# Changes to a nanobody against a cytochrome c oxidase subunit

A glutamate on a short loop between two helices marks this site on a cytochrome c oxidase subunit from seed plants (Spermatophyta). The binder is a 125-residue nanobody. Every structure and outcome here is computed, and none has been confirmed by experiment.

Target sequence: MADEIELKTAPADFRFPTTNQTRHCFTRYIEFHRCLQAKGEESGECERFARYYRSLCPGEWIERWNEQRENGTFPGPL

Starting binder: QVQLVESGGGLVQAGGSLRLACIASGRTYDLNAMAWFRQAPGKEREFVAAINLHLYKTYYGESVKGRFTISRDNAKNTVYLQMNRLKPEDTAVYFCAARVSYGKSIPDPDTYDFWGQGTQVTVSS

Structure prediction before any mutation:
């Protein structure tokens, strides 16, 4: 029986349906948040990273990851 | 698009307290910051407070520092403004605002993309 509780840590990139493309969205999301933590909101340096992950990632993934970061359960290195 | 709805305004005596709430709905996952502005009759809109939704860093206008506290409910798309030791000069329509962009002046209302309808706060002498 397939175990539906086993979820991928990074969903497939819907624009490029390969494993490598799936990881682009997750990587861009992490890059943005690392930039924001390092540079702060007042710096404009992170805006480009924000645009990248917003263009690559489905809204549902962003929403889930935002929730996970708030709850301390985010599966990435943040 | 994002919709913002304010609540919690009203009439209060000087020295009293009020707590405003702003509920965001719609495409809220791209929001960077939420803020409160206020506008008294015949005056320009004044920055009150803001919070970055990812860093939880808070910002306050000088006239409200130490008296007002902005906070966020992690379980909801809701930002609160706790207003203590209210003064008659705090009387205004209070607007919730939100934005998606970074690297712009926090107190500048022109950098905010979404606005609520406003809620009236009246502080009597």
């Amino acid at each position: 029986m397939a175990d539906e509780i086993e979820l991928k840590t990074a969903p497939a990139d819907f624009r490029f349906p390969t494993t490598n493309q799936t990881r682009h969205c997750f990587t861009r999301y992490i890059e943005f948040h690392r930039c924001l933590q390092a540079k702060g909101e007042e710096s404009g340096e992170c805006e480009r990273f924000a645009r990248y992950y917003r263009s690559l990632c489905p809204g549902e993934w962003i929403e889930r990851w935002n929730e996970q970061r708030e709850n301390g359960t985010f599966p990435g290195p943040l | 698009q994002v919709q913002l709805v304010e609540s919690g305004g009203g009439l209060v005596q000087a020295g009293g307290s009020l707590r405003l709430a702003c509920i965001a709905s719609g495409r809220t996952y791209d929001l960077n910051a939420m803020a409160w502005f206020r506008q008294a009759p015949g005056k320009e809109r004044e920055f009150v407070a803001a919070i970055n939704l990812h860093l939880y860093k808070t910002y306050y206008g000088e006239s409200v520092k130490g008296r007002f506290t902005i906070s966020r409910d992690n379980a909801k798309n809701t930002v609160y403004l706790q207003m203590n030791r209210l003064k008659p000069e705090d009387t205004a329509v209070y607007f919730c605002a939100a934005r998606v962009s970074y690297g712009k002046s926090i107190p500048d209302p022109d950098t905010y993309d979404f606005w609520g309808q406003g809620t009236q706060v009246t502080v009597s002498s």

Numbering runs sequentially along each chain and follows no antibody scheme. The loop glutamate, target Glu41, initially meets the binder's CDR2 and CDR3 loops, while CDR1 lies against target helices. Each mutant is made from and compared with the reference, the best design so far.

Mutant 1. Assume Asp30→Gly and Gly103→Asn are introduced. Does binding drop? Prediction: Yes, it drops. In the reference, Asp30 in CDR1 forms a salt bridge with target Arg54, and Gly103 in CDR3 shares a backbone-to-backbone hydrogen bond with target Glu41. The mutant cannot be placed reliably, and neither change can be blamed alone.

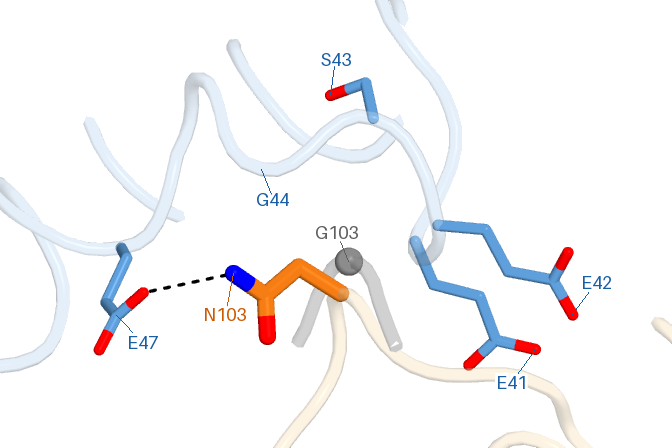
Gly103→Asn, with the old residue gray, the new one orange, and target Glu41 to Gly44 and Glu47 blue. The close-ups each come from a single predicted structure, whose polar contacts are dashed; some don't hold up in repeat predictions, and the text doesn't count them.

Mutant 2. For binding, is Lys57→Tyr with Gly103→His an upgrade or a downgrade? Prediction: A downgrade. Tyrosine lacks the charge that pairs CDR2's Lys57 with target Glu42, and histidine adds bulk beside the target loop. Either may matter, but the resulting arrangement is uncertain.

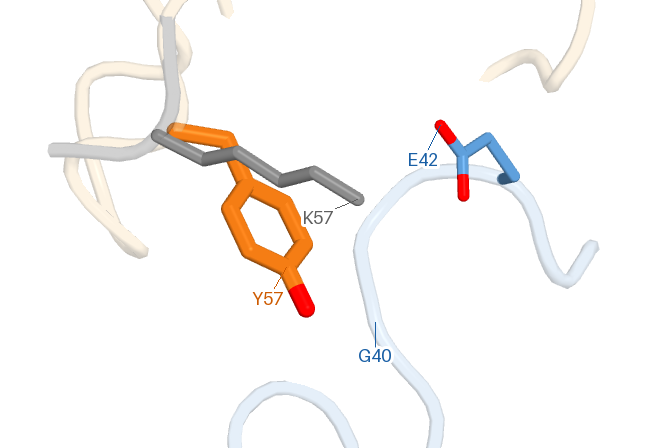
Lys57→Tyr, overlaid on the reference pose, with target Gly40 and Glu42.

Mutant 3. Is binding lower or higher after Gly103→Ser alone? Prediction: Lower. Even this small side chain leaves no dependable model of the complex. Glycine probably allows the close approach or backbone shape needed to bond with target Glu41.

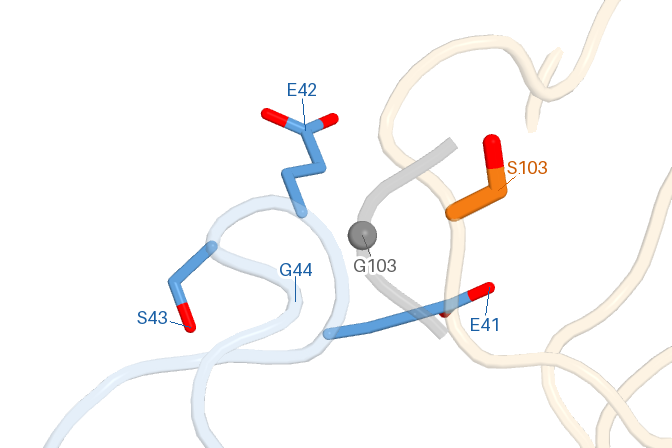
Gly103→Ser with target Glu41, Glu42, Ser43 and Gly44.

Mutant 4. Is binding gained or reduced with Tyr29→Gly and Arg99→Val? Prediction: Reduced. The first change removes a CDR1 ring resting on target Gly59, Ile62 and Glu63. The second removes a CDR3 charge paired with target Glu41. The mutant's position is unclear, and the two effects cannot be separated.

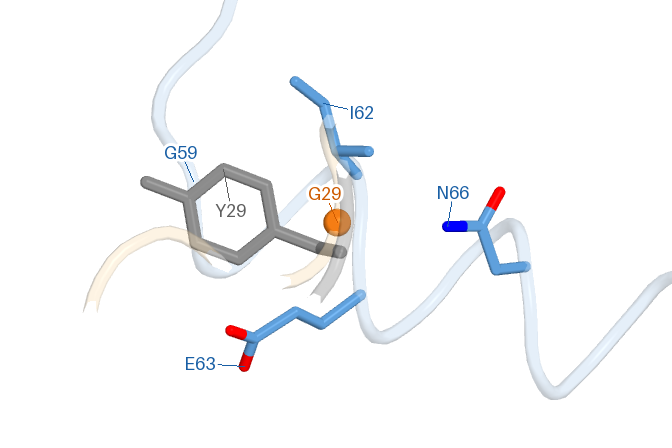
Tyr29→Gly with target Gly59, Ile62, Glu63 and Asn66.

Mutant 5. Do Asn32→Met and Tyr56→Pro strengthen or weaken the complex? Prediction: They strengthen it, and both enter the reference. In CDR1, Asn32 only grazes target Glu41, whereas Met32 settles against target Phe32. In CDR2, Pro56 gives up tyrosine's faint contact with target Glu70. Binder Tyr102 also gains packing against target Cys46 and loses its backbone bond to Glu47. Methionine against an aromatic ring is a plausible source of the gain, though proline may help by stiffening its loop.

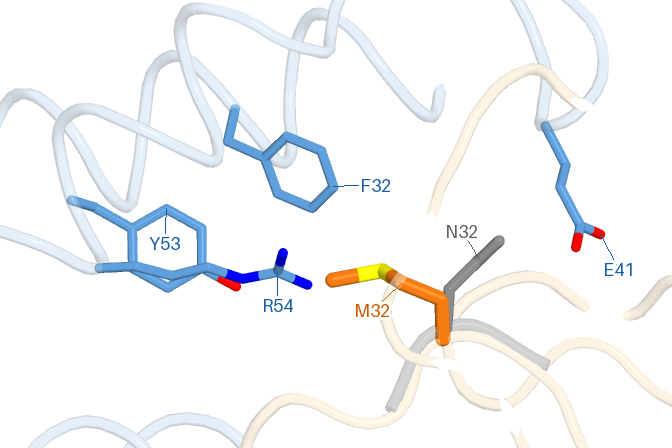
Asn32→Met with target Phe32, Glu41, Tyr53 and Arg54.

Mutant 6. Could you say whether His54→Leu is likely to hurt the interaction? Prediction: Yes, it likely does. His54 in CDR2 lies against target His33 and Leu36 and hydrogen-bonds to Arg69. Leucine's side chain cannot make that bond, a possible cause, although the mutant's own contacts are unresolved.

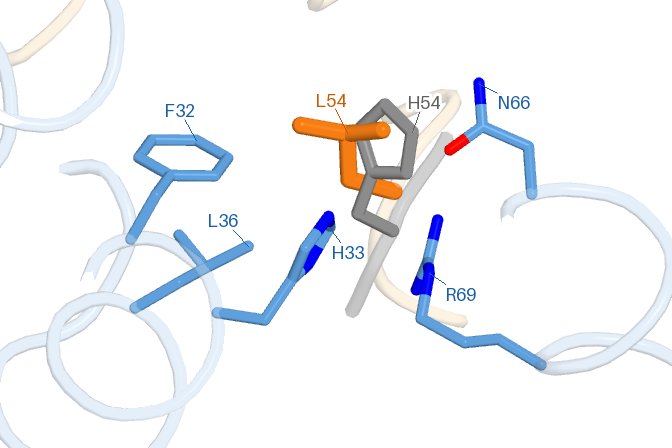
His54→Leu with target His33, Leu36 and Arg69.

Mutant 7. Assume Asn52→Ser and Pro107→Arg are introduced. Does binding drop? Prediction: No, it rises greatly, and both changes are kept. Ser52 in CDR2 preserves the hydrogen bond to target Glu41 with less bulk, while position 107 has no stable contact before or after. Binder Ile106 trades packing against target Glu41 for a backbone bond to Glu42, and binder Arg99 loses its salt bridge. These contacts do not readily explain so large a gain.

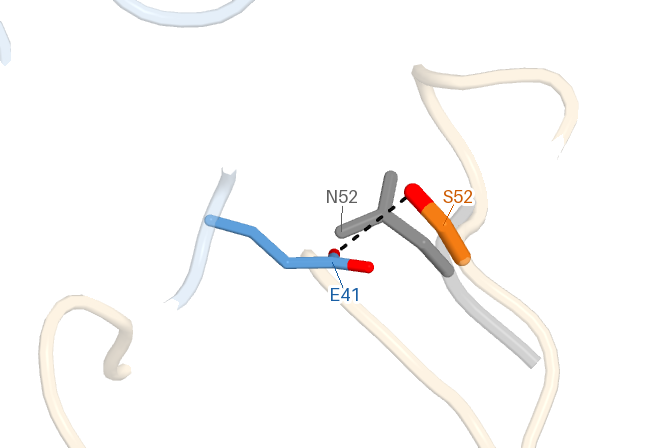
Asn52→Ser with target Glu41.

Mutant 8. Is Tyr29→His with Tyr102→Arg an upgrade or a downgrade? Prediction: A large downgrade. His29 retains tyrosine's contacts. In CDR3, Arg102 still touches target Phe32 and Glu41 but loses Cys46, Glu47 and Ala50, and it brings a positive charge near target Arg54. Repulsion and lost packing there seem the likelier causes, though neither change is tested alone.

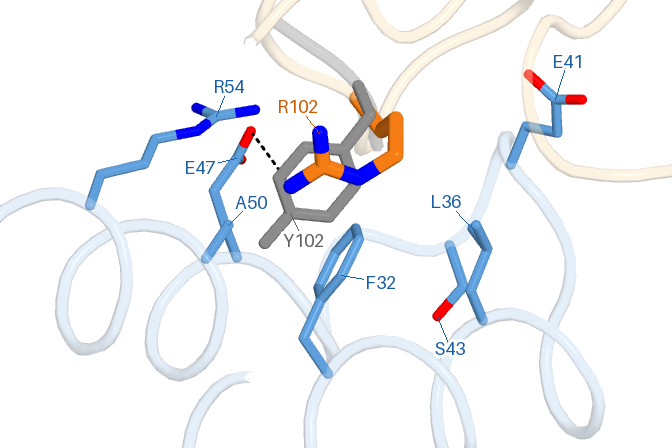
Tyr102→Arg with target Phe32, Glu41, Glu47, Ala50 and Arg54.

Mutant 9. Is binding lower or higher after His54→Thr and Gly103→Thr? Prediction: Lower. Thr54 touches target His33 and Leu36 but lacks the bond to Arg69. Thr103 meets target Gly44 and Glu47 but loses the backbone bond to Glu41, and binder Leu55 leaves target Gly40. The new packing apparently fails to repay these losses.

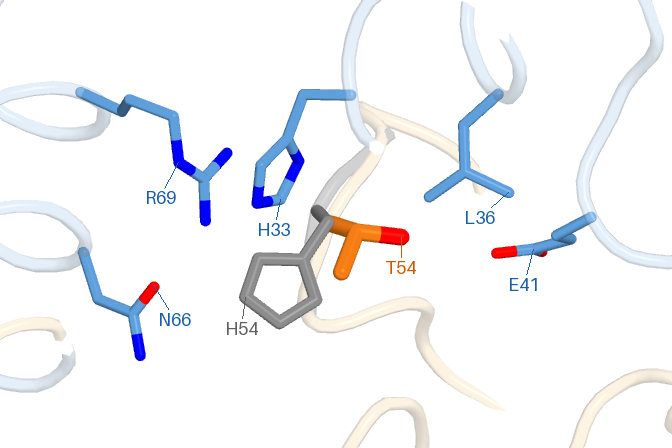
His54→Thr with target His33, Leu36 and Arg69.

Mutant 10. Is binding gained or reduced with Tyr102→Leu? Prediction: Gained, so Leu102 joins the reference. Leucine keeps the packing against target Phe32, Glu41, Cys46 and Glu47. It gives up contact with target Ala50 and tyrosine's bonds to the target backbone, while its own backbone bonds to Glu47. A smaller hydrophobic side chain seems to fit this patch better.

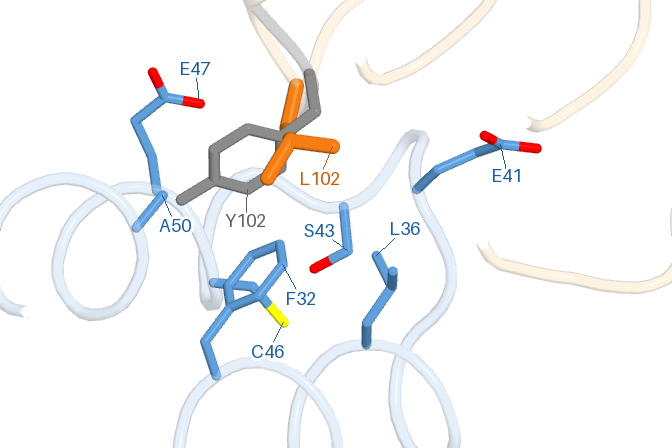
Tyr102→Leu with target Phe32, Glu41, Cys46, Glu47 and Ala50.

Mutant 11. Do Leu55→Tyr and Ser105→Gly strengthen or weaken the complex? Prediction: They weaken it. Leu55 in CDR2 covers target Leu36, Gln37, Gly40 and Glu41, but tyrosine reaches only Leu36 and Gly40. Target Glu42 loses binder Ile106 and a light touch from Ser105, meeting binder Tyr59 and Lys104 instead. A poorly fitting ring or a looser CDR3 could be responsible.

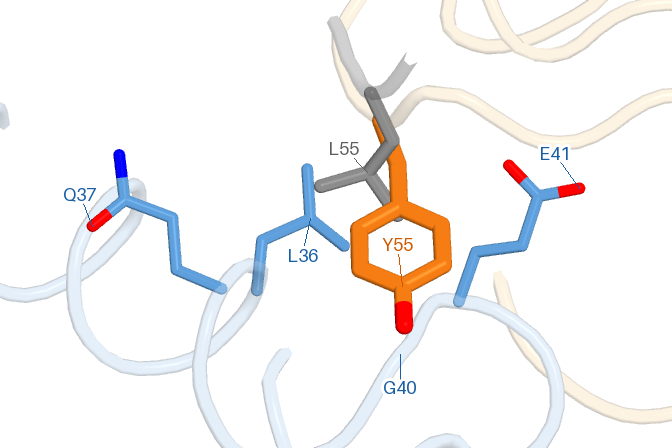
Leu55→Tyr with target Leu36, Gln37, Gly40 and Glu41.

Mutant 12. Would you expect Asp30→Trp and Tyr59→Arg to hurt the interaction? Prediction: No, it probably stays about the same, and the reference stands. Trp30 keeps the packing and backbone bond with target Arg54 but loses the salt bridge. In CDR2, Arg59 exchanges tyrosine's hydrogen bond and packing with target Glu41 for a salt bridge to Glu42. Gains and losses may cancel.

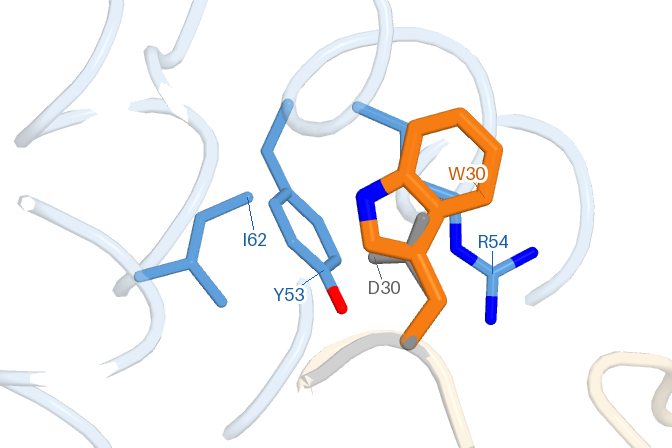
Asp30→Trp with target Tyr53, Arg54 and Ile62.

Mutant 13. Assume Ser105→Arg and Ile106→Ser are introduced in CDR3. Does binding drop? Prediction: Yes, it drops. Arg105 finds no lasting partner despite the acidic loop nearby. Ser106 hydrogen-bonds to target Glu42 but lacks isoleucine's packing against it, which may account for the decline.

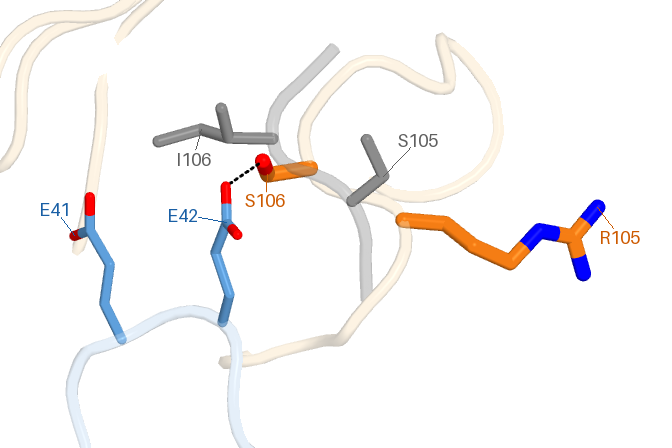
Ile106→Ser and Ser105→Arg with target Glu41 and Glu42.

Mutant 14. Is Ser52→Lys with Ile106→Lys an upgrade or a downgrade? Prediction: A severe downgrade. Ser52 and Ile106 contact target Glu41 and Glu42 respectively, so lysines look complementary, yet no trustworthy arrangement emerges. Long charged side chains may not fit so close to the loop.

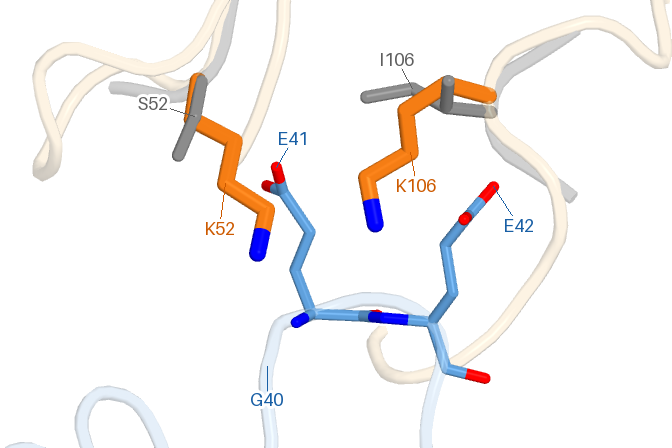
Ile106→Lys and Ser52→Lys, overlaid on the reference pose, with target Gly40, Glu41 and Glu42.

Mutant 15. Is binding lower or higher after Asp30→Gln and Val100→Tyr? Prediction: Lower. Both positions keep their backbone bonds to target Arg54, but the salt bridge disappears and the CDR3 tyrosine adds no contact. Mutant 12 loses the same bridge without net cost, so either its other features compensate or tyrosine's bulk matters here.

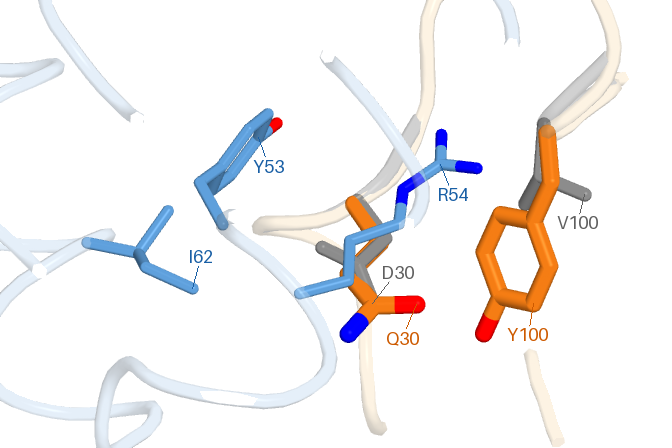
Asp30→Gln and Val100→Tyr with target Tyr53, Arg54 and Ile62.

Mutant 16. Is binding gained or reduced with Leu55→Gly? Prediction: Sharply reduced. All of leucine's packing against target Leu36, Gln37, Gly40 and Glu41 vanishes. Binder His54 also loses target Leu36, and binder Tyr59 loses target Glu41, suggesting that leucine both covers the helix end and steadies its neighbours.

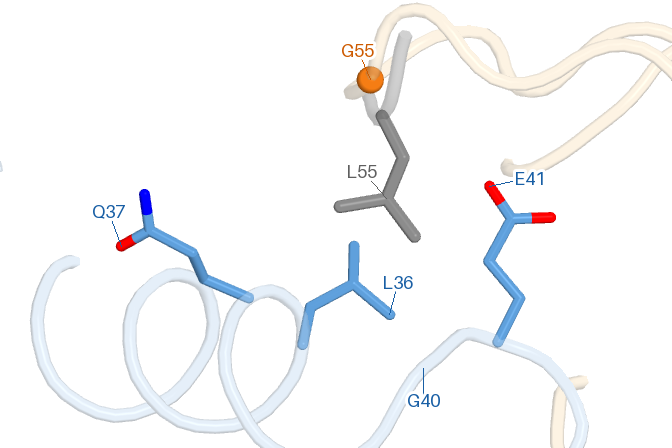
Leu55→Gly with target Leu36, Gln37, Gly40 and Glu41.

Mutant 17. Do Tyr29→Met and Ser52→Gly strengthen or weaken the complex? Prediction: They weaken it greatly. The binder loses both the ring lying against target Gly59, Ile62 and Glu63 and the hydroxyl bonded to target Glu41. Without a reliable structure, the share of each is unknown.

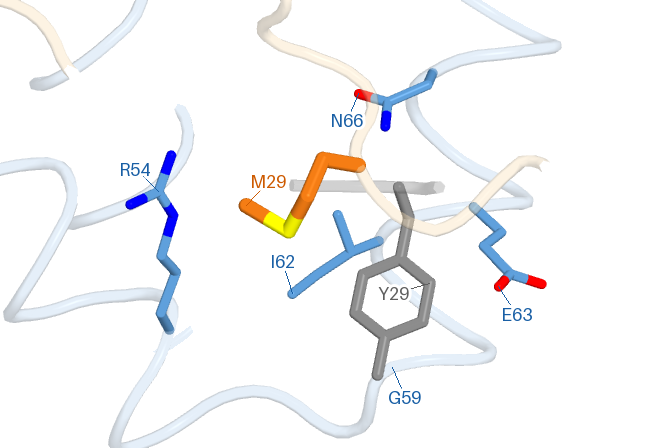
Tyr29→Met with target Gly59, Ile62, Glu63 and Asn66.

Mutant 18. Could you say whether Tyr29→Phe and Ser101→Asn are likely to hurt the interaction? Prediction: Yes, likely by a lot. Phenylalanine lacks only tyrosine's hydroxyl, and Ser101 in CDR3 merely brushes target Glu47. The old contacts do not explain the large effect, and the new ones are uncertain.

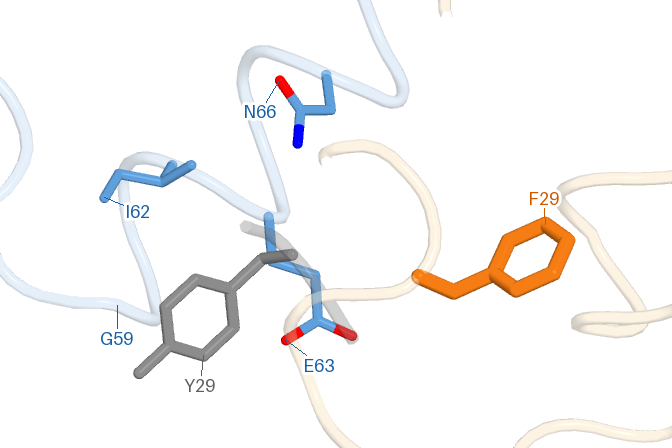
Tyr29→Phe, overlaid on the reference pose, with target Gly59, Ile62, Glu63 and Asn66.

Mutant 19. Assume Leu53→Lys and Lys57→Arg are introduced. Does binding drop? Prediction: Yes, steeply. Both original residues have only marginal contacts in the reference, and Arg57 holds none steadily. The backbone of binder residues 53 to 55 now bonds to target Glu41, and binder His54 meets target Phe32. However, binder Leu55 leaves target Leu36 and Gln37, and binder Tyr59 loses its bond to Glu41. CDR2 appears to shift into a poorer fit.

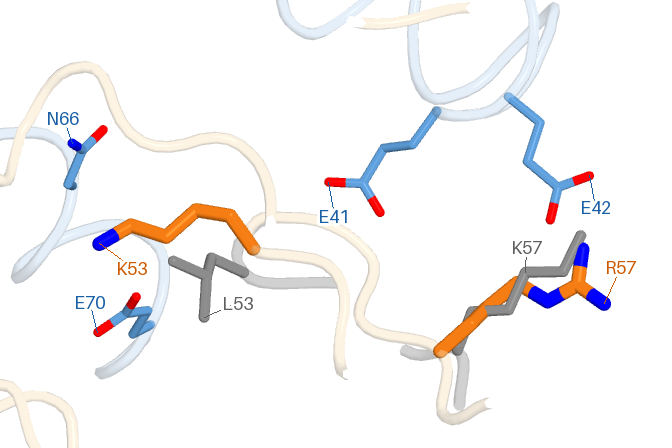
Leu53→Lys and Lys57→Arg with target Glu41, Glu42, Asn66 and Glu70.

The best design overall is mutant 10, which carries Asn32→Met, Asn52→Ser, Tyr56→Pro, Tyr102→Leu and Pro107→Arg. It is predicted to bind far better than the starting binder, with a confidently modelled interface.

Final binder: QVQLVESGGGLVQAGGSLRLACIASGRTYDLMAMAWFRQAPGKEREFVAAISLHLPKTYYGESVKGRFTISRDNAKNTVYLQMNRLKPEDTAVYFCAARVSLGKSIRDPDTYDFWGQGTQVTVSS

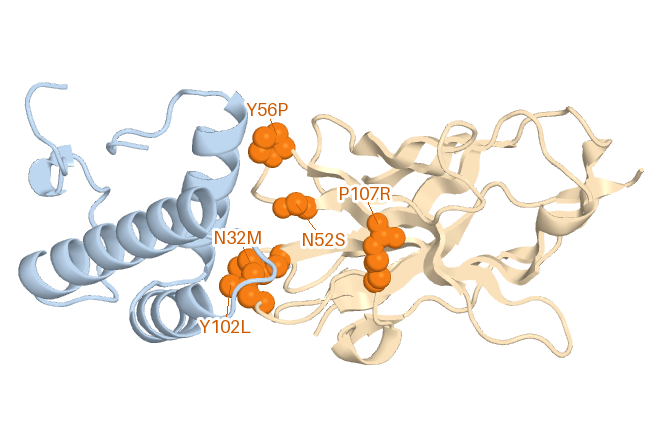
The whole final complex, with the target pale blue, the binder pale orange and the changed side chains as orange spheres.

The predictions favor a binder that fits closely around target Glu41. On the binder, that means a small hydrogen-bonding serine at 52, tyrosine at 59 and glycine at 103, with Ile106 against neighbouring target Glu42. They also favor hydrophobic side chains beside the loop: binder Leu55 against target Leu36, and binder Leu102 and Met32 against target Phe32. Binder His54 supplies a polar link to target Arg69, Tyr29 lays a ring against target Ile62, and Asp30 and the Val100 backbone engage target Arg54. Single changes support binder His54, Leu55, Leu102 and Gly103. The other preferences rest on paired changes, and positions 30 and 59 show some latitude.

The predictions argue against adding a side chain at binder position 103, removing the one at 55, or placing a positive charge at 102 near target Arg54. Although the target loop is acidic, mutants with lysine at binder positions 52, 53 or 106 fare badly, so opposite charge appears to be no substitute for fit.